Scientist: How does a binder hold a surface crowded with arginines, whose charged tips favor water, with only scattered nonpolar patches between them? The target is the alpha-ketoglutarate-dependent dioxygenase AlkB from Myxococcota: MLHGPVDRKAPRERIQLDAGSWVDVVRGFASDTERTFEWLLRSARWRQNRMIRGGRKVDDPRLDGMLTREQAESEPTLRFTRLVLDARYRVRLMGPALVHYRSGRDSMGLHRDDEMRWLDQTVIAGLAFGATRPFVLQSVRSKERHELLLAGGDLYVMGGRCQADWLHGVPKLEQCGPKISAVWRWTSRRGPPTTPYRERVGN

The starting nanobody, numbered sequentially, is: EVQLQASGGGLVQAGGSLRLSCAASRSDLDVLYSGWYRQAPGKQRELVASIDNDDFTYYPDSVKGRFAISRDNAENTVYLQMNSLKPEDTAVYYCNTIYSGRGNFWGQGTQVTVSS

Folding the sequences together gives this model.
Amino acid sequence: MLHGPVDRKAPRERIQLDAGSWVDVVRGFASDTERTFEWLLRSARWRQNRMIRGGRKVDDPRLDGMLTREQAESEPTLRFTRLVLDARYRVRLMGPALVHYRSGRDSMGLHRDDEMRWLDQTVIAGLAFGATRPFVLQSVRSKERHELLLAGGDLYVMGGRCQADWLHGVPKLEQCGPKISAVWRWTSRRGPPTTPYRERVGN
Amino acid sequence: EVQLQASGGGLVQAGGSLRLSCAASRSDLDVLYSGWYRQAPGKQRELVASIDNDDFTYYPDSVKGRFAISRDNAENTVYLQMNSLKPEDTAVYYCNTIYSGRGNFWGQGTQVTVSS
């Protein structure tokens, strides 16, 4: 029987996107994810950020969630995930930042994490809770497209030059239950590791 | 702090209807999402309806077409209209609401019992 909320021995499948960019996928990495999903809803402070489109402020089609460091470390799934990731990728990840997709209407358009796209190496890891949803990667240059169907408990890790050479996103769906993603980040440069992802309102 | 009061449960025959209400104690907070969940004995709590601040709704297949969520911002109340009730809808029903800059709050349950 597993003694913790994560399976450190679950197979890691590497998708080599191109010479410098890769994604690792671990299916079923976390267990009992419905309990953790409810805890995340209850514990995080949620906001719907806004962006400028066509001269108007428009609500993002998703919620951003913030946990204190103490909260994140008190939740065993989040704590052990970070510890496994730090050890496996030999980095010190910051986070997690939380994203809540309330339904299939919520989404994240194809993008690169702006503060990281100028860097030669990054590690971005996500752990899924709740509904199964596609995670899309698309090459900036070739438009080659990969779709990862991520169920609750599945872990992905984008590495190498993914933020320089690939876009990623979570597309809208006609029908989908709620999902939360917990996201940890590291870059080869010292960044603002204690600062959550910034709003894009009023660029 | 914010309190949510769920009401409207009761005993109803199969095929009948009930309307649940979830009233918030405060009117000054920005609502981002409201949902209705249910929990039958020995089962996990499950979402049966949700509505976001743009009035998009979600229903799982088990209740789609029979349940309708709505809200009245002037009354700080979220409703669940339940039609064509079945014995398998028997459960304690809970509402929750996410407020911007705060978090997720839950009401106490209201029992719904559907007799055959």

Colleague: Every structure and binding effect here is computed, not measured. Each mutant carries replacements in the binder and is compared with the incumbent, the best design so far.

Scientist: Binder Arg102 in CDR3 grazes target Ala44, Arg45 and Trp46, while Asn104 lies against target Leu41 and Arg42. Do R102V and N104L reduce binding?

Colleague: No, predicted binding increases, making this the incumbent. Val102 only brushes target Arg45, and Leu104 keeps both helix contacts. Shedding positive charge near arginines may help, as may pairing leucine with leucine.

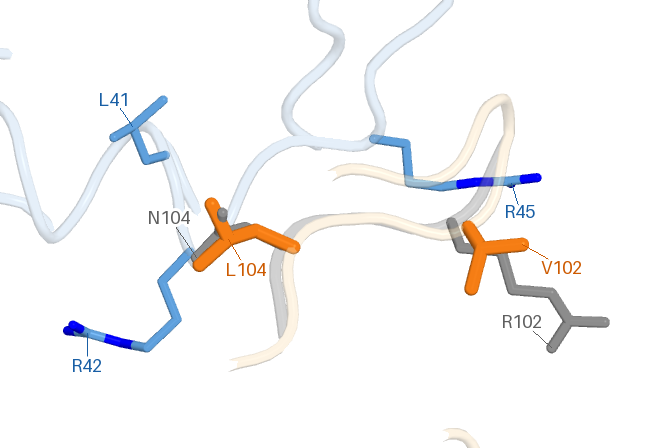
N104L and R102V beside target Leu41, Arg42 and Arg45, with old side chains gray, new ones orange and target residues blue. Throughout, dashed lines are the polar contacts of just the one model drawn; the text counts only contacts that most of the models share.

Scientist: Tyr33 in CDR1 rests on target Arg102, and Tyr58 in CDR2 on target Cys176 and Gly177. Do Y33N and Y58F weaken or strengthen the grip?

Colleague: They strengthen the modelled grip, and both carry forward. The same contacts persist, leaving the gain unexplained.

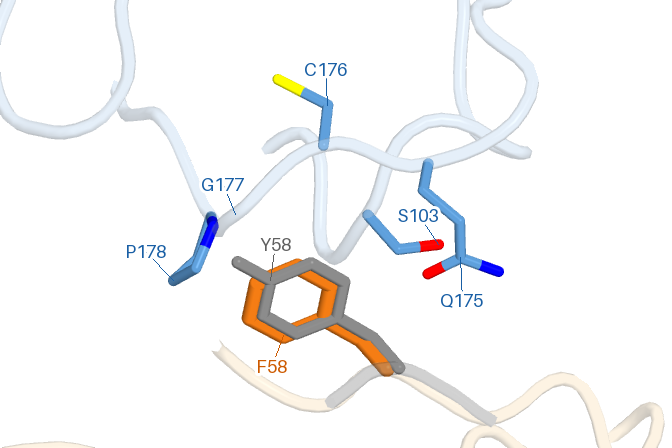
Y58F beside target Cys176, Gly177 and Pro178.

Scientist: Asp52 in CDR2 meets target Arg102, near the like-charged Asp106. In CDR3, Ser100 skims target Trp46, Arg47 and Gln48, and Phe105 has no steady partner. Are D52I, S100D and F105L an improvement or a liability?

Colleague: A large predicted liability. No reliable pose emerges, and the three effects are inseparable.

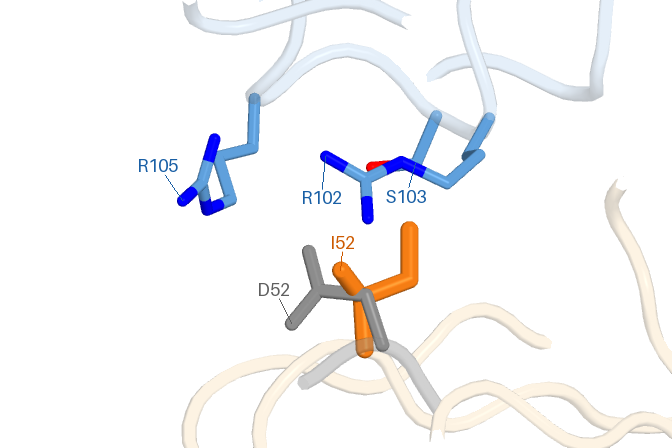
D52I overlaid on the earlier pose, near target Arg102 and Arg105.

Scientist: Would it bind better or worse with only S100D and F105L, changing that lightly touching serine and partnerless phenylalanine?

Colleague: Far worse, by prediction, again without a dependable pose. The loss doesn't require D52I; perhaps the pair disturbs CDR3's shape.

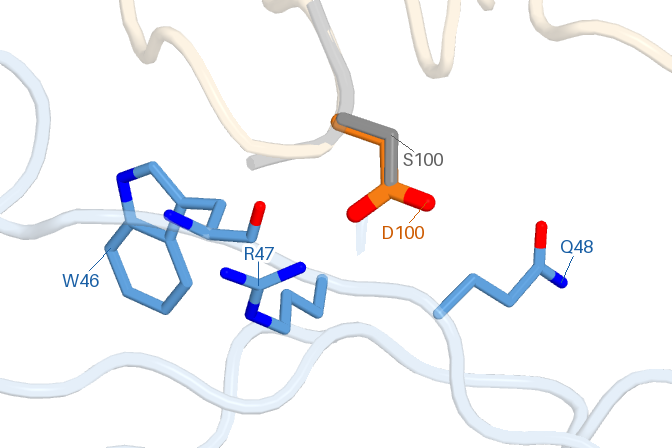
S100D overlaid on the earlier pose, near target Trp46, Arg47 and Gln48.

Scientist: Asn33 touches target Arg102, and Leu104 touches target Leu41. Do N33Y and L104E reduce binding?

Colleague: Yes, sharply in the prediction, and the placement becomes uncertain. Tyr33 was accommodated earlier, so I suspect glutamate's charge against the nonpolar leucine.

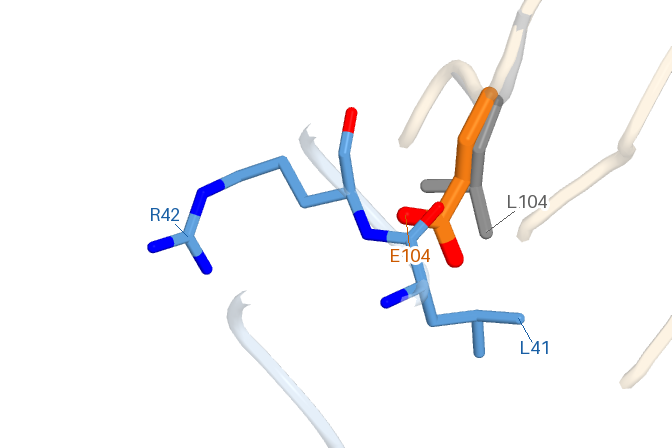
L104E overlaid on the earlier pose, near target Leu41 and Arg42.

Scientist: Do D52I and S100D alone, facing target Arg102 and the Trp46 stretch respectively, weaken or strengthen the grip?

Colleague: They greatly weaken the computed grip, leaving no trustworthy pose. S100D recurs in these losses, but always with another replacement.

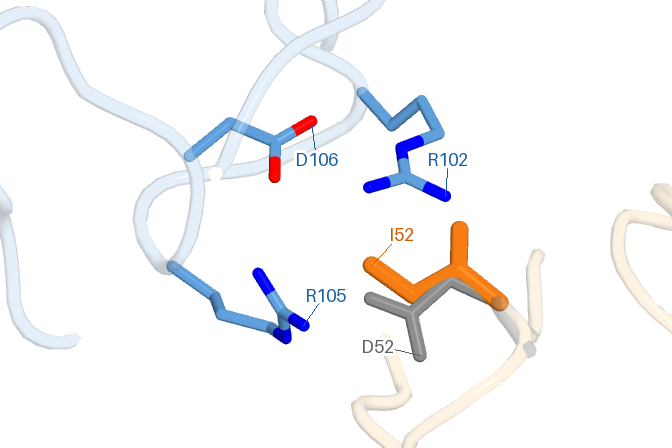
D52I overlaid on the earlier pose, near target Arg102, Arg105 and Asp106.

Scientist: Phe58 covers target Cys176 and Gly177, and Ile98 in CDR3 leans on target Trp46. Do F58Y and I98T help or hinder?

Colleague: They're predicted to hinder severely, with no settled pose. Tyr58 fitted before, so the likelier cause is smaller, more polar threonine covering the tryptophan poorly.

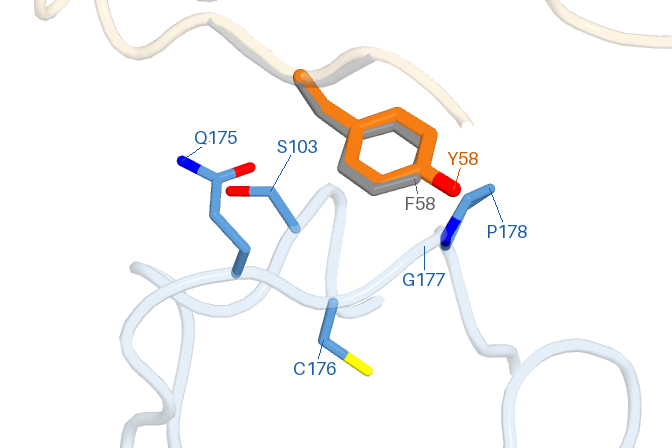
F58Y overlaid on the earlier pose, near target Cys176 and Gly177.

Scientist: Ile98 touches target Trp46, and Gly101 hydrogen-bonds to it, backbone to backbone. Would binding be better or worse after I98P and G101I?

Colleague: Much worse, the prediction says, with no credible pose. Proline and branched isoleucine both restrict the backbone, possibly spoiling that pairing.

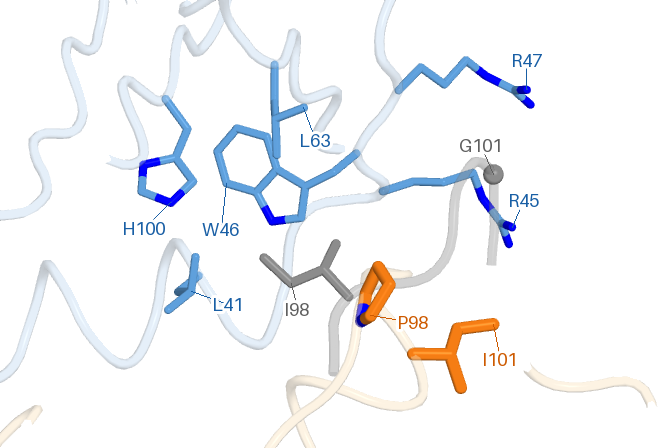
G101I and I98P overlaid on the earlier pose, near target Trp46 and Leu63.

Scientist: Asn33, Phe58 and Leu104 contact target Arg102, the Cys176 loop and Leu41 respectively. Do N33I, F58S and L104F reduce binding?

Colleague: Yes, a steep drop is predicted, and the pose is unresolved. Losing the ring at 58 or crowding the helix at 104 could contribute.

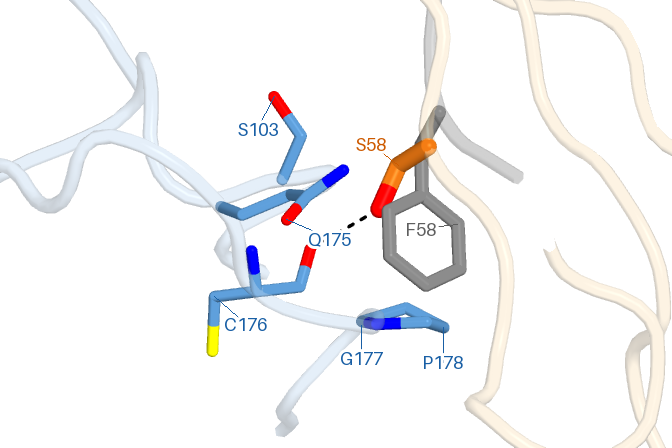
F58S beside target Cys176, Gly177 and Pro178.

Scientist: In CDR2, Phe56 lies on target Ser103 and Arg105, and Thr57 has no lasting contact. Gly101 pairs with target Trp46. Do F56W, T57Q and G101E loosen or tighten the grip?

Colleague: They loosen it in the model, and the binder shifts. Trp56 meets target Val201, Gln57 remains free, and Glu101 forms a salt bridge with target Arg53. That apparently doesn't repay the lost contacts.

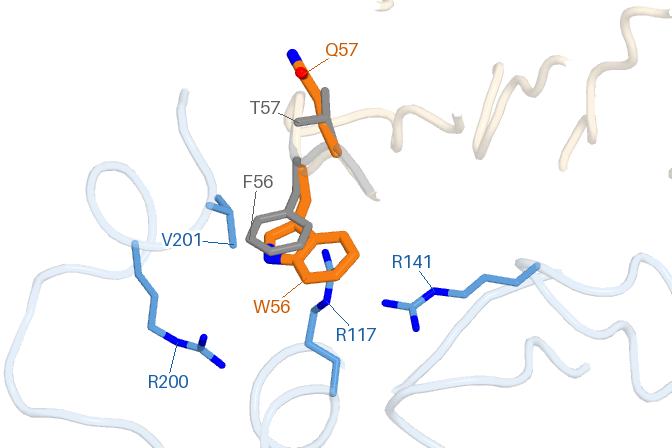
F56W and T57Q, with the old binder overlaid on the new pose, near target Arg200 and Val201.

Scientist: Asp52 sits against target Arg102, and Gly101 against target Trp46. Are D52N and G101T an improvement or a liability?

Colleague: A major computed liability. The binder docks differently, with Asn52 hydrogen-bonding to target Thr187's backbone and Thr101 touching target Ala97. Every mutant replacing Gly101 loses the original pose, suggesting little room there, though none changes it alone.

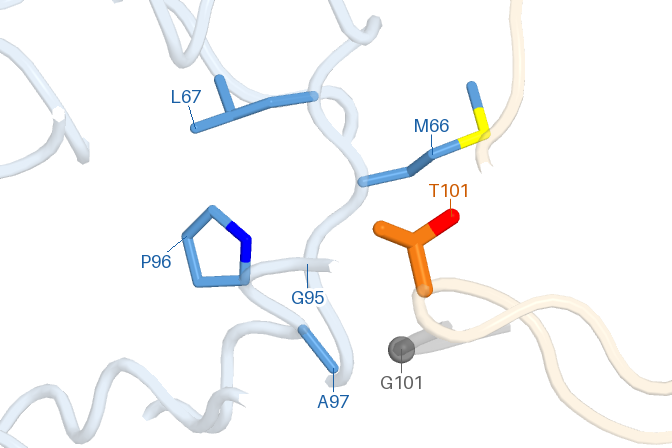
G101T, with the old binder overlaid on the new pose, near target Pro96 and Ala97.

Scientist: Asp55 in CDR2 has no steady contact, Asp52 meets target Arg102 near Asp106, and Ser100 skims the Trp46 stretch. Would it bind better or worse after D52I, D55G and S100D?

Colleague: Better, as predicted, and this becomes the incumbent. Ile52 packs against target Arg102 and Arg105, presumably on their hydrocarbon stems, and removes a like charge near target Asp106. Asp100 hydrogen-bonds to target Gln48's backbone. Binder Leu32 trades target Trp46 for Gln48, and Ile98 reaches target Leu63.

Without D55G this combination fared far worse, so glycine makes the difference here. It has no steady contact either, but may let CDR2 turn more comfortably.

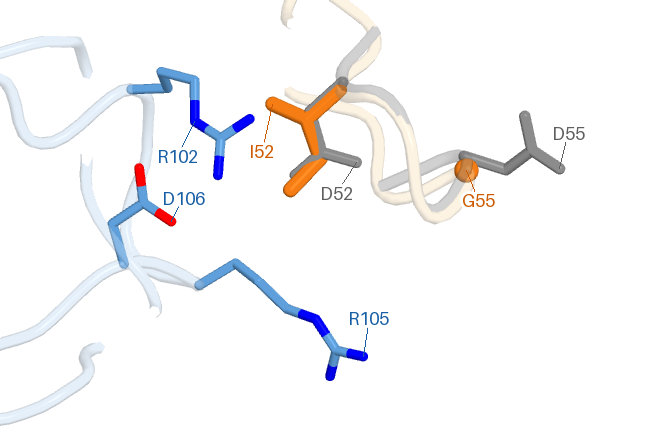
D52I and D55G near target Arg102, Arg105 and Asp106.

Scientist: Ile52 now spans those two arginines, Gly55 is free, and Phe56 covers target Ser103 and Arg105. Do I52D, G55D and F56S reduce binding?

Colleague: Yes, predicted binding falls heavily. Asp52 gains a salt bridge to target Arg102 but again neighbors Asp106, and Ser56 keeps only target Arg105. Binder Asn33 loses target Arg102, and binder Asp54 loses its salt bridge to target Arg105. Packing seems worth more than the new charge pair.

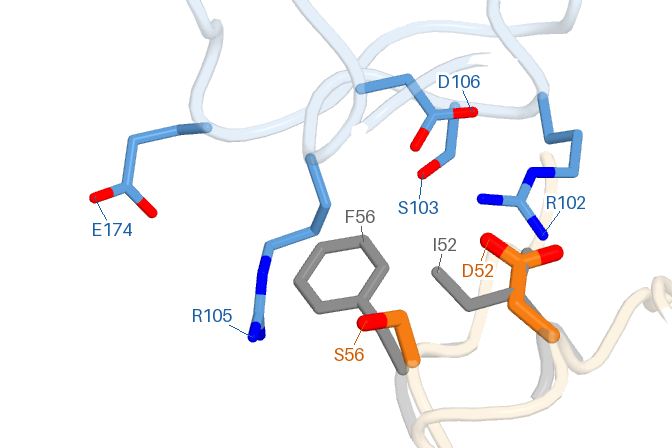
I52D and F56S near target Arg102, Ser103, Arg105 and Asp106.

Scientist: Do I52D and F56S alone, on that same arginine loop, weaken or strengthen the grip?

Colleague: They weaken the expected grip, though less drastically. Asp52 touches target Arg102 near Asp106, and Ser56 touches target Arg105. Binder Phe58 gains target Pro178, but Asp54's salt bridge still disappears. The milder loss again favors Gly55.

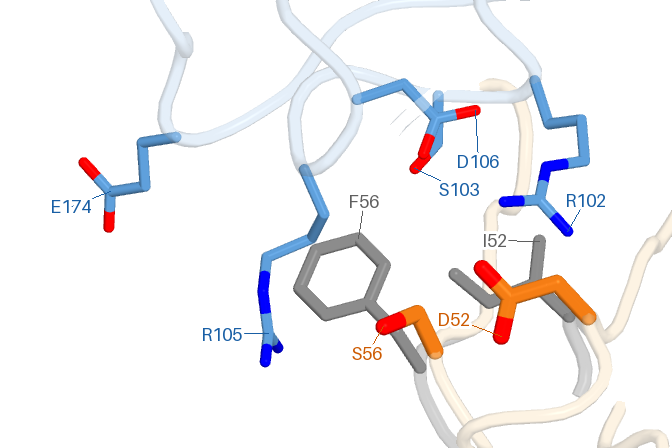
I52D and F56S near target Arg102, Arg105 and Asp106.

Scientist: Asn53 in CDR2 hydrogen-bonds to target Gln48 and Arg102, Ile98 touches target Trp46 and Leu63, and Asp100 holds target Gln48's backbone. Do N53S, I98F and D100S help or hinder?

Colleague: They hinder greatly in the prediction, giving no convincing pose. Serines may not sustain those hydrogen bonds, and phenylalanine may be too bulky.

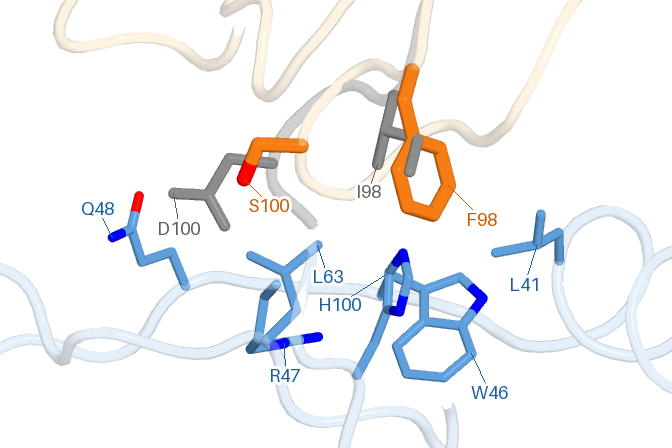
I98F and D100S near target Trp46, Gln48 and Leu63.

Scientist: Leu32 in CDR1 nestles against target Arg47, Gln48 and Leu63, its backbone bonding to target Arg102. Ile52 spans the arginines, and Asp100 holds target Gln48. Is binding better or worse after L32W, I52W and D100Q?

Colleague: Predicted to be far worse, with no clear pose. Two tryptophans plausibly overfill the interface, though Asp100's hydrogen bond is also at risk.

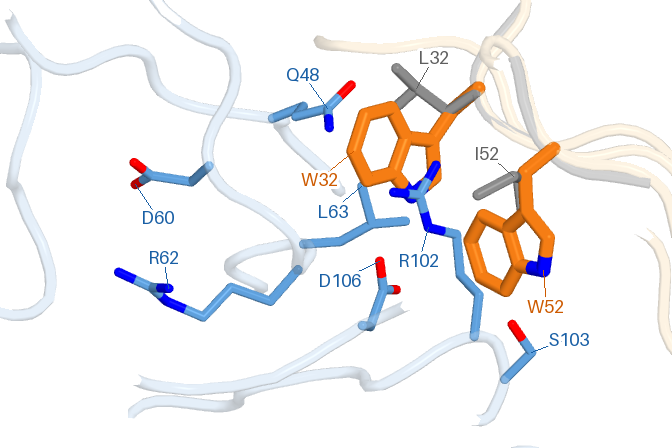
L32W and I52W overlaid on the earlier pose, near target Gln48, Leu63 and Arg102.

Scientist: Asn33 contacts target Arg102, and Phe58 target Cys176 and Gly177. Do N33T and F58Y reduce binding?

Colleague: No, predicted binding holds about level, and the incumbent stays. Both contacts survive, suggesting that either ring serves at 58 and strengthening the earlier suspicion of I98T.

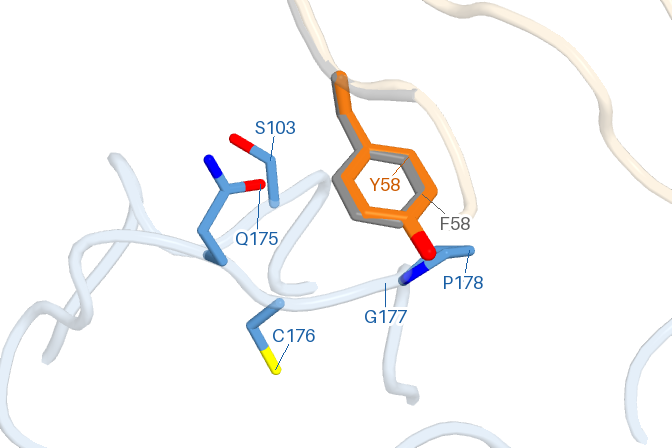
F58Y beside target Cys176, Gly177 and Pro178.

Scientist: Which design is best overall?

Colleague: The one carrying Y33N, D52I, D55G, Y58F, S100D, R102V and N104L, with a confidently modelled interface and far better predicted binding than the start: EVQLQASGGGLVQAGGSLRLSCAASRSDLDVLNSGWYRQAPGKQRELVASIINDGFTFYPDSVKGRFAISRDNAENTVYLQMNSLKPEDTAVYYCNTIYDGVGLFWGQGTQVTVSS

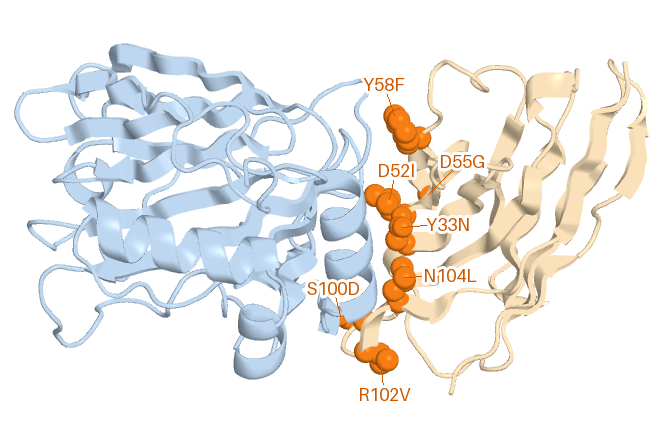
The final complex, target pale blue and binder pale orange, with side chains that differ from the start as orange spheres.

Scientist: What does this target want from a binder?

Colleague: The predictions favor moderate-sized nonpolar side chains: Leu32 and Ile98 around target Leu63 and Trp46, Ile52 along target Arg102 and Arg105, and Leu104 on target Leu41. They favor aromatic rings at binder positions 56 and 58, and small polar residues at 33.

Binder Asn53 and Asp100 hydrogen-bond to target Gln48, and Asp54 pairs with target Arg105. From the framework, Arg45 pairs with target Glu38, Leu47 touches target Pro178, and Lys64 bonds to target Gln175. Glycine is favored at 55, apparently for loop shape, and at 101 for backbone pairing with target Trp46.

Since replacements came in groups, the cautions are inferences: avoid bulky rings at 32, 52 and 98, charge at 104, and adding acids merely because arginines are near.